# A nanobody against a Spo0A C-terminal domain

The starting design is a 117-residue nanobody that rests its three CDR loops on a mostly helical surface of a Pumilibacter protein containing the C-terminal domain of the sporulation initiation factor Spo0A. Structures and binding effects here are all computed predictions, with no experimental measurement behind them.

Target: MEKQVTRMTVQRLLISLGVTPKSNGYRYLTSAIMIKLEKRPGDVTMLRLCEQLGAENNATAASVERSMRFAIERAYNLNKLSGINDLFNAYVITKSPTLSDFIMYLVEYLDSFYQFDDLRIV

Starting design: QVQLVESGGGLVQSGDSLRLSCTASGRSVSFFSMGWYRQAPGKRRELVADIDFLDIINYADSVKGRFTISRDNTKDTVYLQMNSLKPEDTAVYYCNARREFNGLDYWGKGTQVTVSS

Backbone model:
Amino acid sequence: MEKQVTRMTVQRLLISLGVTPKSNGYRYLTSAIMIKLEKRPGDVTMLRLCEQLGAENNATAASVERSMRFAIERAYNLNKLSGINDLFNAYVITKSPTLSDFIMYLVEYLDSFYQFDDLRIV
Amino acid sequence: QVQLVESGGGLVQSGDSLRLSCTASGRSVSFFSMGWYRQAPGKRRELVADIDFLDIINYADSVKGRFTISRDNTKDTVYLQMNSLKPEDTAVYYCNARREFNGLDYWGKGTQVTVSS
């Protein structure tokens, strides 16, 4: 039986890592990870990702980036990002990750073990 | 290190229900996949049900609709509710915990479930 990645799957992962629903960063990170799962990572730069999310949410790209970075930094300072080391059984988080690295780790984990739900088929 | 302790096994009649529990200790298993396997005498150990840390669940075809797996990460515990038990469900039931990126599995010692007709 194949495991399916949905928006809720991504949200549960974020909550487990200390990114809470109270922040704008949570919603943006959810959408960013979903976008990366739909496309090859090389096709979407972080700048273009933030521009797309900004346009969709009546926000600037810079504001979107800051909101996501704040959520990640808060989770790191609460020692919740050590969960990424648990997921990979490896010491990959040794300092506060960049936004790009954080998204990369979560996308890599989900791509390795789950099937992305194709919205065109549903 | 993770230690897994199963409980809830026993001897029951066909059609009865049992609830198995497995509690982990040593470290948190919140980011682990947890599962139940069973082994009858002379048979290979087979998957019964598993649940990953994102709550995605798989069941063996032979138990679908009768068994329910769940987990409570606040207690580091996974459960197996077994309804409408049949004699073919007789086996030792083992708890398993593992990471998706890690080949290292942790196993409980098992709990006997015996279903008489």

Numbering is sequential along each chain, not by an antibody scheme. Target residues are always identified as such, and all others are the binder's.

In CDR1, F31 lies over target S16, L17, G83, D86 and L87, and R27 pairs with target D86. In CDR2, F53 and L54 cover target L13, while D52 forms a salt bridge with target K3. In CDR3, E100 also pairs with target K3, R99 hydrogen-bonds to target N89, and F101 meets the target's aromatic F88, Y109 and F113.

Each step edits the incumbent, the best design so far, and is compared with it.

## CDR3 and the hydrophobic contacts

Problem 1. N102 only grazes target N89. Would the N102→S variant be predicted to bind better or worse than the incumbent?

Solution. Worse, and the model no longer places the binder reliably. So faint a contact does not explain the loss. The starting design stays.

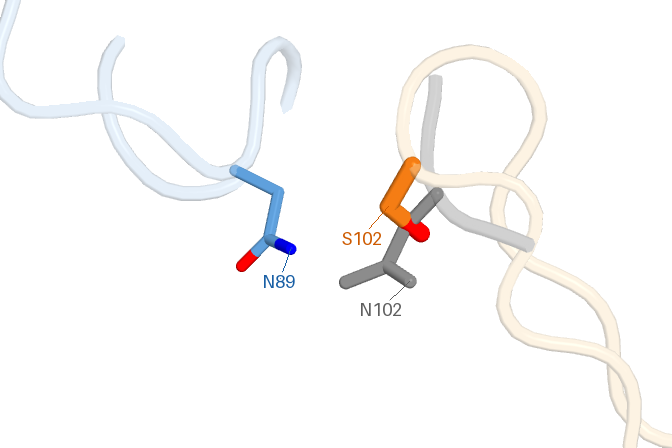
N102→S beside target N89, with the old side chain gray, the new one orange and the target blue. Throughout, dashed lines are the polar contacts of just the one model drawn; the text goes by what most predictions agree on, which may be fewer bonds.

Problem 2. L54 lies against target R12, L13 and Y114, and its backbone hydrogen-bonds to target R12. Would L54→K be expected to help or hurt?

Solution. Hurt, with no dependable pose. Lysine probably suits this spot poorly because it brings positive charge to a hydrophobic patch beside an arginine. The edit is dropped.

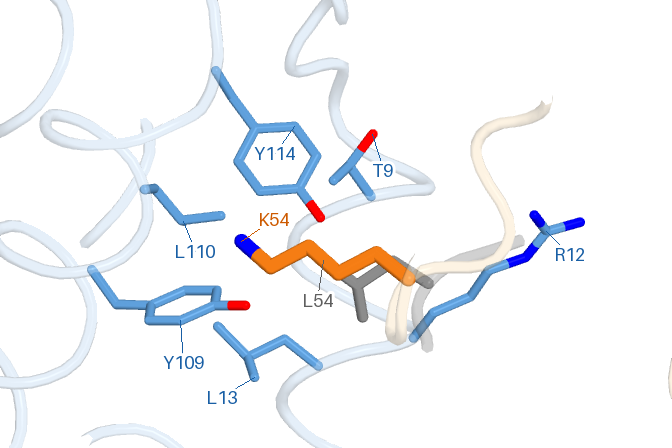
L54→K, overlaid on the incumbent's pose, near target R12, L13 and Y114.

Problem 3. F31→S, L54→I and F101→L alter the contacts around target L17, L13 and F113, respectively. Can they be regarded as beneficial in the model?

Solution. No, they are detrimental, and the pose becomes uncertain. Losing two aromatic rings may remove too much hydrophobic surface, though no edit is isolated. None is kept.

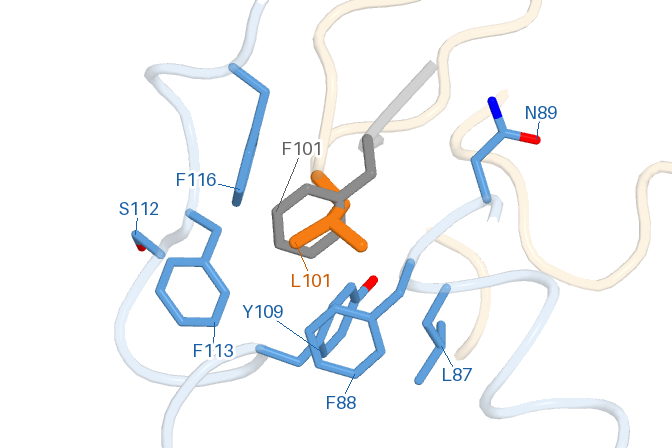
F101→L among target F88, Y109 and F113.

Problem 4. F101 sits against target F88, Y109 and F113. Is F101→Y expected to increase affinity?

Solution. Yes, an increase is expected, and this variant becomes the incumbent. Tyrosine keeps the same aromatic partners. Elsewhere, D55 gains a salt bridge with target R12, and E100 loses touch with target Y109. The gain may come from a small shift in seating, since the hydroxyl shows no bond of its own.

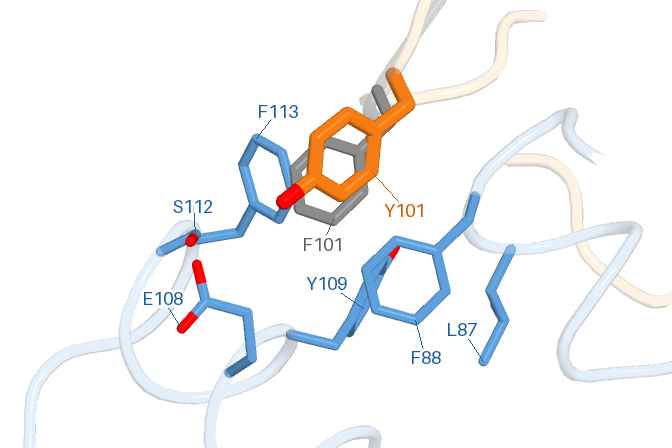
F101→Y with target F88, E108, Y109, S112 and F113.

Problem 5. D55 pairs with target R12, N58 touches target M1, and Y101 meets the target's aromatic cluster. Do D55→G, N58→D and Y101→F do anything to predicted binding?

Solution. Not really, the set is about neutral and the incumbent stays. G55 has no lasting contact, while D58 and F101 keep their predecessors' partners. The salt bridge at 55 seems dispensable, unless another edit compensates.

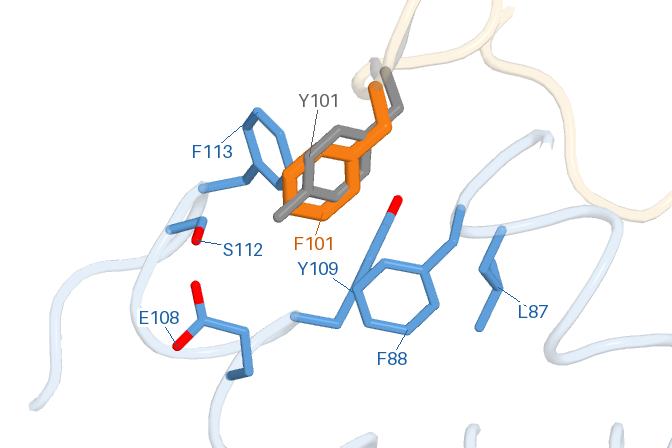
Y101→F with target F88, Y109 and F113.

## CDR1 and CDR2 on the helices

Problem 6. F53 contacts target L13, L87 and Y109. With F53→Q come N58→Q by target M1, Y101→I at the aromatic cluster, and N102→L by target N89. Would this variant be predicted to bind better or worse?

Solution. Far worse, with no trustworthy placement, so it is discarded. A polar glutamine on the hydrophobic patch is a plausible cause, but any of the edits could contribute.

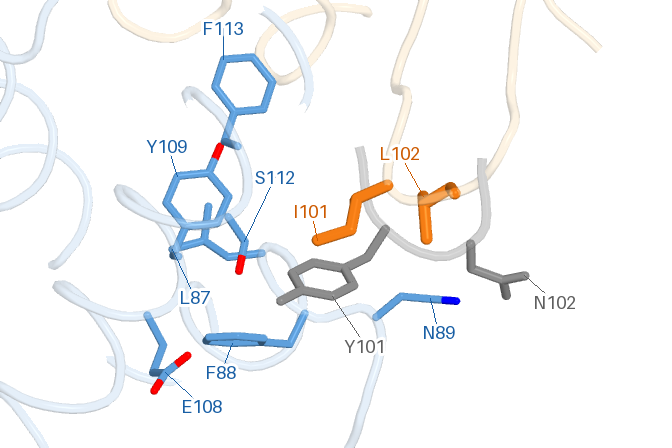
Y101→I and N102→L near target F88, N89, Y109 and F113.

Problem 7. S33 brushes target K3, F53 and L54 cover target L13, and D55 pairs with target R12. Would S33→F, F53→I, L54→D and D55→N be expected to help or hurt?

Solution. Hurt, greatly. The model cannot settle on a pose, and the incumbent stands. As in step 2, a charge at 54 may be costly against nonpolar surface, and the added bulk at 33 may also interfere.

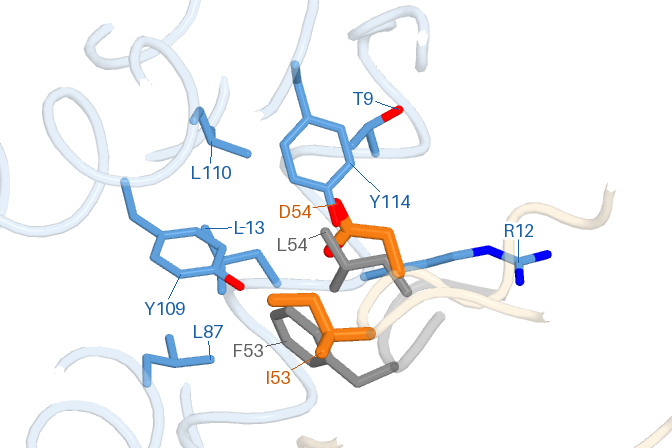
L54→D and F53→I, overlaid on the incumbent's pose, near target R12, L13 and L87.

Problem 8. R27 and F31 both reach target D86, D52 bonds to target K3 and Y114, and F53 covers target L13. Can R27→S, F31→W, D52→F and F53→I be regarded as beneficial in the model?

Solution. No, they are strongly detrimental and are dropped. The binding mode is unresolved. Removing the charged partners of both target D86 and K3 is a possible reason.

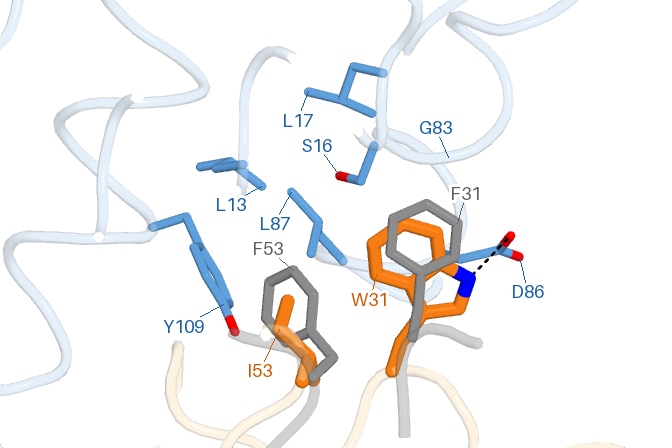
F31→W and F53→I with target L13, L17, D86 and L87.

Problem 9. F31 spans target S16, L17, G83, D86 and L87. Is F31→W alone expected to increase affinity?

Solution. No, a decrease is expected, and the pose is unreliable. The larger ring may be hard to seat with this particular set of neighbors. F31 stays.

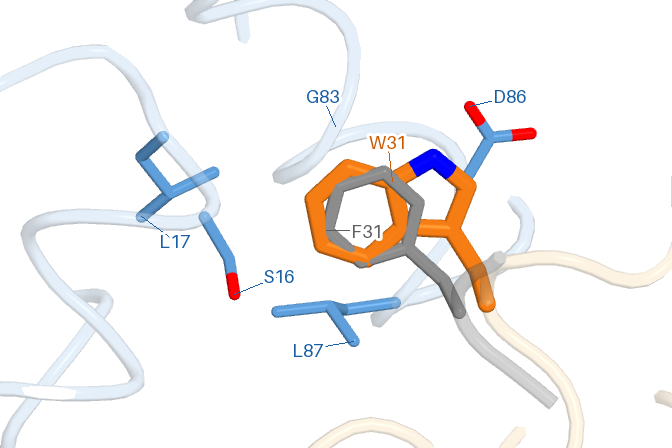
F31→W with target S16, L17, G83, D86 and L87.

## Around target K3 and N89

Problem 10. D52 and E100 both pair with target K3, and R99 hydrogen-bonds to target N89 and the backbone of target D86. Do D52→Q, R99→S and E100→F do anything to predicted binding?

Solution. Yes, they weaken it greatly, leaving no convincing pose, and are rejected. The lysine loses both acidic partners at once, which plausibly contributes.

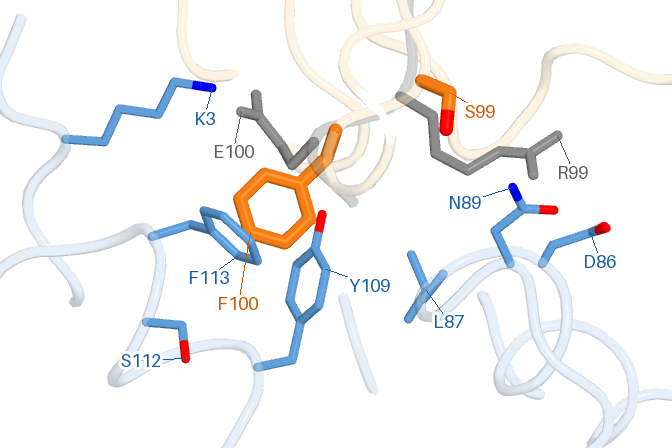
E100→F and R99→S, overlaid on the incumbent's pose, near target K3, D86 and N89.

Problem 11. F53 touches target L13, L87 and Y109, R99 bonds to target D86 and N89, and Y101 meets the aromatic cluster. With F53→I, R99→H and Y101→V, would predicted binding be better or worse?

Solution. Neither, it is about the same, so the incumbent remains. I53 touches only target Y109, but V101 keeps the whole cluster. H99 bonds to the backbone of target D86 and L87 and rests against target F88 and N89. R27 trades its salt bridge for a hydrogen bond to target N89, and E100 loses its bridge to target K3. Gains and losses may cancel, and position 101 apparently needs no ring.

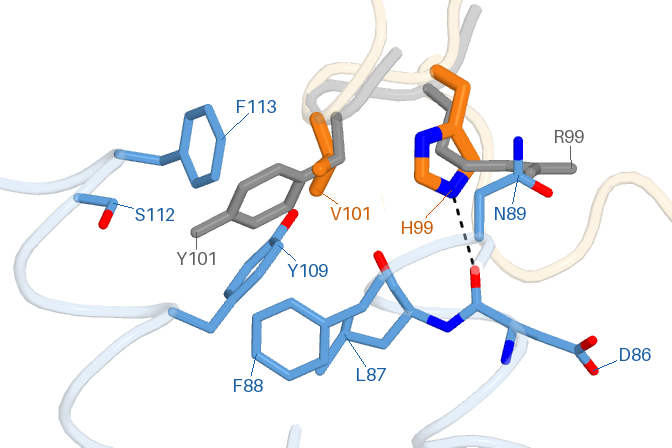
Y101→V and R99→H with target D86, L87, F88, N89 and F113.

Problem 12. R27, F31 and R99 all reach target D86, while I56 touches target K3 and Y114. Would R27→N, F31→W, I56→M and R99→Y be expected to help or hurt?

Solution. Hurt, by a wide margin, and the placement is doubtful. Two larger rings may crowd the region around target D86 just as it loses both arginines. Nothing carries forward.

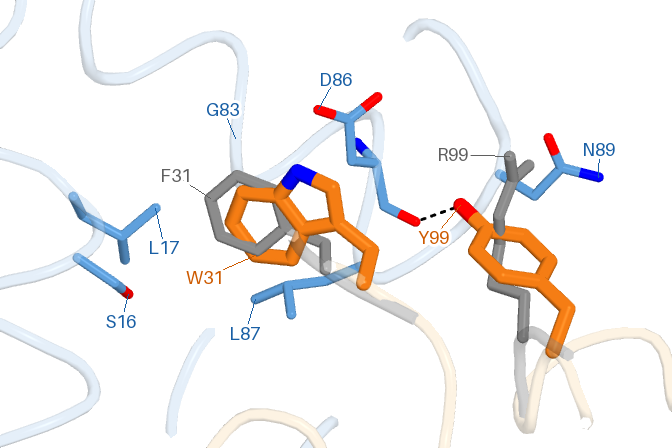
F31→W and R99→Y near target D86, L87 and N89.

Problem 13. F31 lies by target L17, D52 and D55 pair with target K3 and R12, respectively, and Y101 meets the aromatic cluster. Can F31→L, D52→K, D55→E and Y101→V be regarded as beneficial in the model?

Solution. No, they are highly detrimental, yield no firm pose and are dropped. Valine at 101 is tolerated in step 11, so suspicion falls more on the others, especially a lysine at 52 facing the target's lysine.

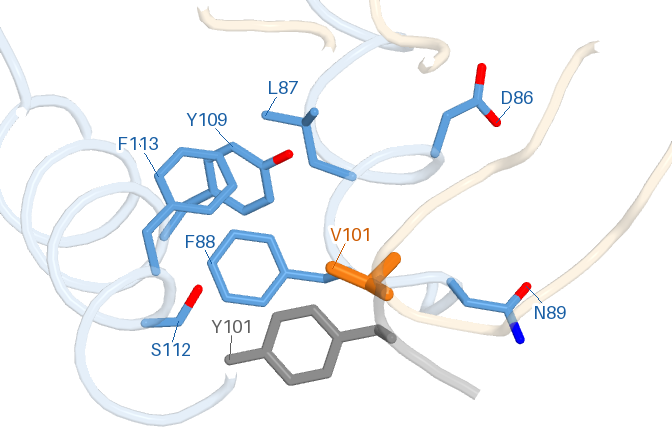
Y101→V with target F88, Y109 and F113.

## The rim and the aromatic cluster

Problem 14. S30 has no lasting contact, F31 spans the patch around target L17, D55 pairs with target R12, and N58 touches target M1. Are S30→R, F31→W, D55→Q and N58→W expected to increase affinity?

Solution. Yes, an increase is expected, and all four enter the incumbent. W31 and W58 keep the old partners, while R30 and Q55 skim target S16 and R12, respectively. D50 now meets target M1 and pairs with target K3, and I56 reaches target T9. E100 loses its salt bridge, and L54 leaves target Y114. Since F31→W alone is unfavorable in step 9, its companions probably either accommodate it or outweigh its cost.

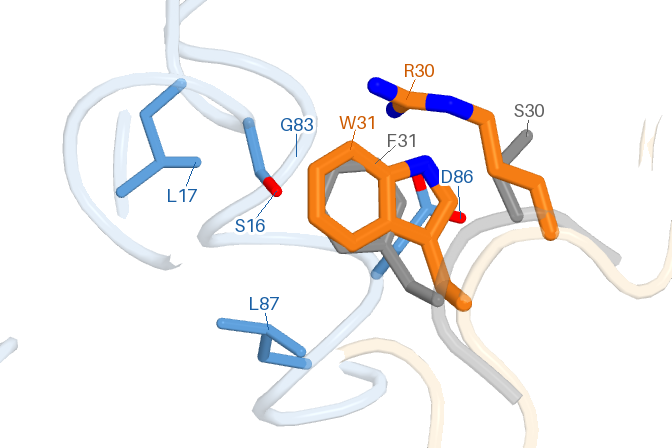
F31→W and S30→R with target S16, L17, D86 and L87.

Problem 15. W31 covers the patch around target L17, and D52 bonds to target K3 and Y114. Y101, still at the cluster, now hydrogen-bonds to target E108 and S112. Do W31→L, D52→M and Y101→I do anything to predicted binding?

Solution. Yes, they weaken it sharply, and the pose is ill-defined. As in step 13, both the ring at 31 and the acid at 52 are gone, so their effects cannot be separated. The incumbent holds.

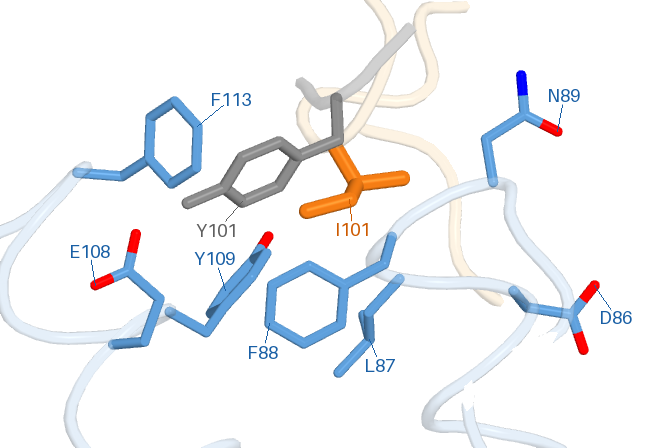
Y101→I, overlaid on the incumbent's pose, near target F88, E108, Y109 and F113.

Problem 16. Q55 skims target R12, I56 contacts target K3, T9 and Y114, and N102 rests on target N89 with a backbone hydrogen bond. With Q55→L, I56→V and N102→S, would predicted binding be better or worse?

Solution. Better, and all three are kept. L55 lies against target R12, perhaps using the arginine's nonpolar stem. V56 retains target K3 and Y114, L54 picks up target T9, and R30 bonds to the backbone of target S16. S102 still touches target N89. That edit is unfavorable alone in step 1, so its effect may depend on context or be masked here.

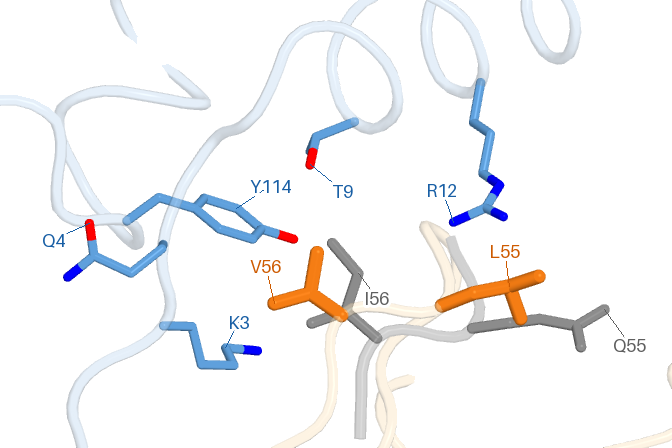
I56→V and Q55→L with target K3, T9, R12 and Y114.

Problem 17. R99 hydrogen-bonds to target N89, Y101 meets the cluster and bonds to target S112, and D105 has no regular partner. Would R99→L, Y101→A and D105→E be expected to help or hurt?

Solution. Help, and this becomes the incumbent. L99 rests against target L87 and N89, even the small A101 reaches target F88, Y109 and F113, and E105 stays free. R27 and L104 now engage target N89, W31 hydrogen-bonds to target D86, and R98 is no longer close to the like-charged target K3. Smaller side chains may let CDR3 seat more comfortably, though no single edit can claim the gain.

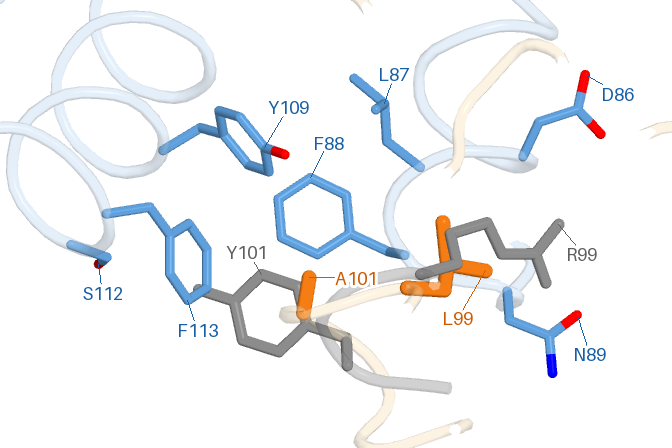
Y101→A and R99→L with target L87, F88, N89, Y109 and F113.

Problem 18. F53 contacts target L13, L87 and Y109, L55 lies against target R12, and A101 meets the cluster. Can F53→Y, L55→D and A101→P be regarded as beneficial in the model?

Solution. No, they are strongly detrimental and are dropped. Y53 loses target L13, P101 loses target F113, and D55 only grazes target R12. D52 lets go of target Y114, while R44 meets target I121, and L47 and D50 meet target F116. This suggests that the binder has shifted away from its earlier seat.

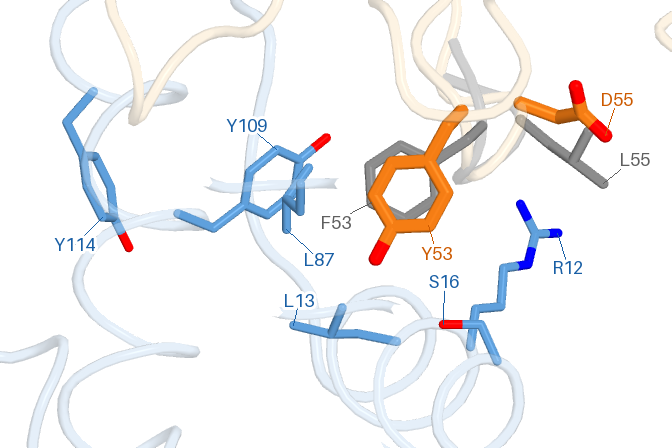
F53→Y and L55→D with target R12, L13, L87 and Y109.

## What the target wants

The best design overall comes from step 17. It is predicted to bind far better than the start, with a confidently modelled interface.

Final design: QVQLVESGGGLVQSGDSLRLSCTASGRSVRWFSMGWYRQAPGKRRELVADIDFLLVIWYADSVKGRFTISRDNTKDTVYLQMNSLKPEDTAVYYCNARLEASGLEYWGKGTQVTVSS

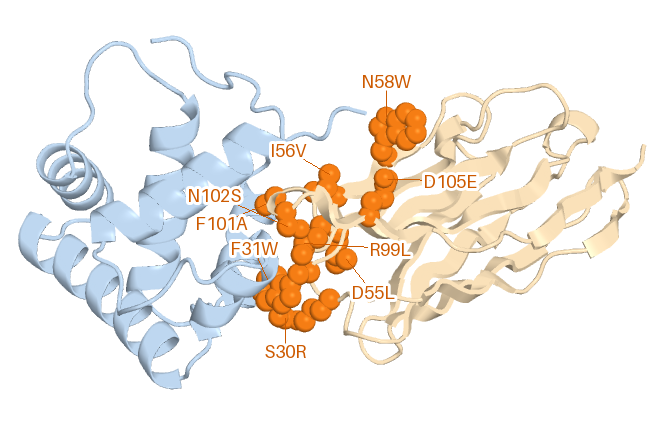
The final complex, with the target pale blue, the binder pale orange and side chains that differ from the start as orange spheres.

The predictions favor a hydrophobic center. Position 31 takes an aromatic ring over target L17 and L87, though tryptophan appears in an improvement only alongside other edits. F53 and L54 cover target L13. In CDR3, L99 meets target L87 and N89, and position 101 can reach the aromatic cluster with anything from tyrosine to alanine, depending on its neighbors.

At the edge, they favor acidic partners for target K3, namely D52, which also bonds to target Y114, and E100. Nonpolar L55, V56 and W58 line target R12, Y114 and M1, respectively, and R27 bonds to target N89.

The predictions argue against charge at 54 and, less directly because the edits come in groups, against replacing D52, removing the ring at 31 or making 53 more polar.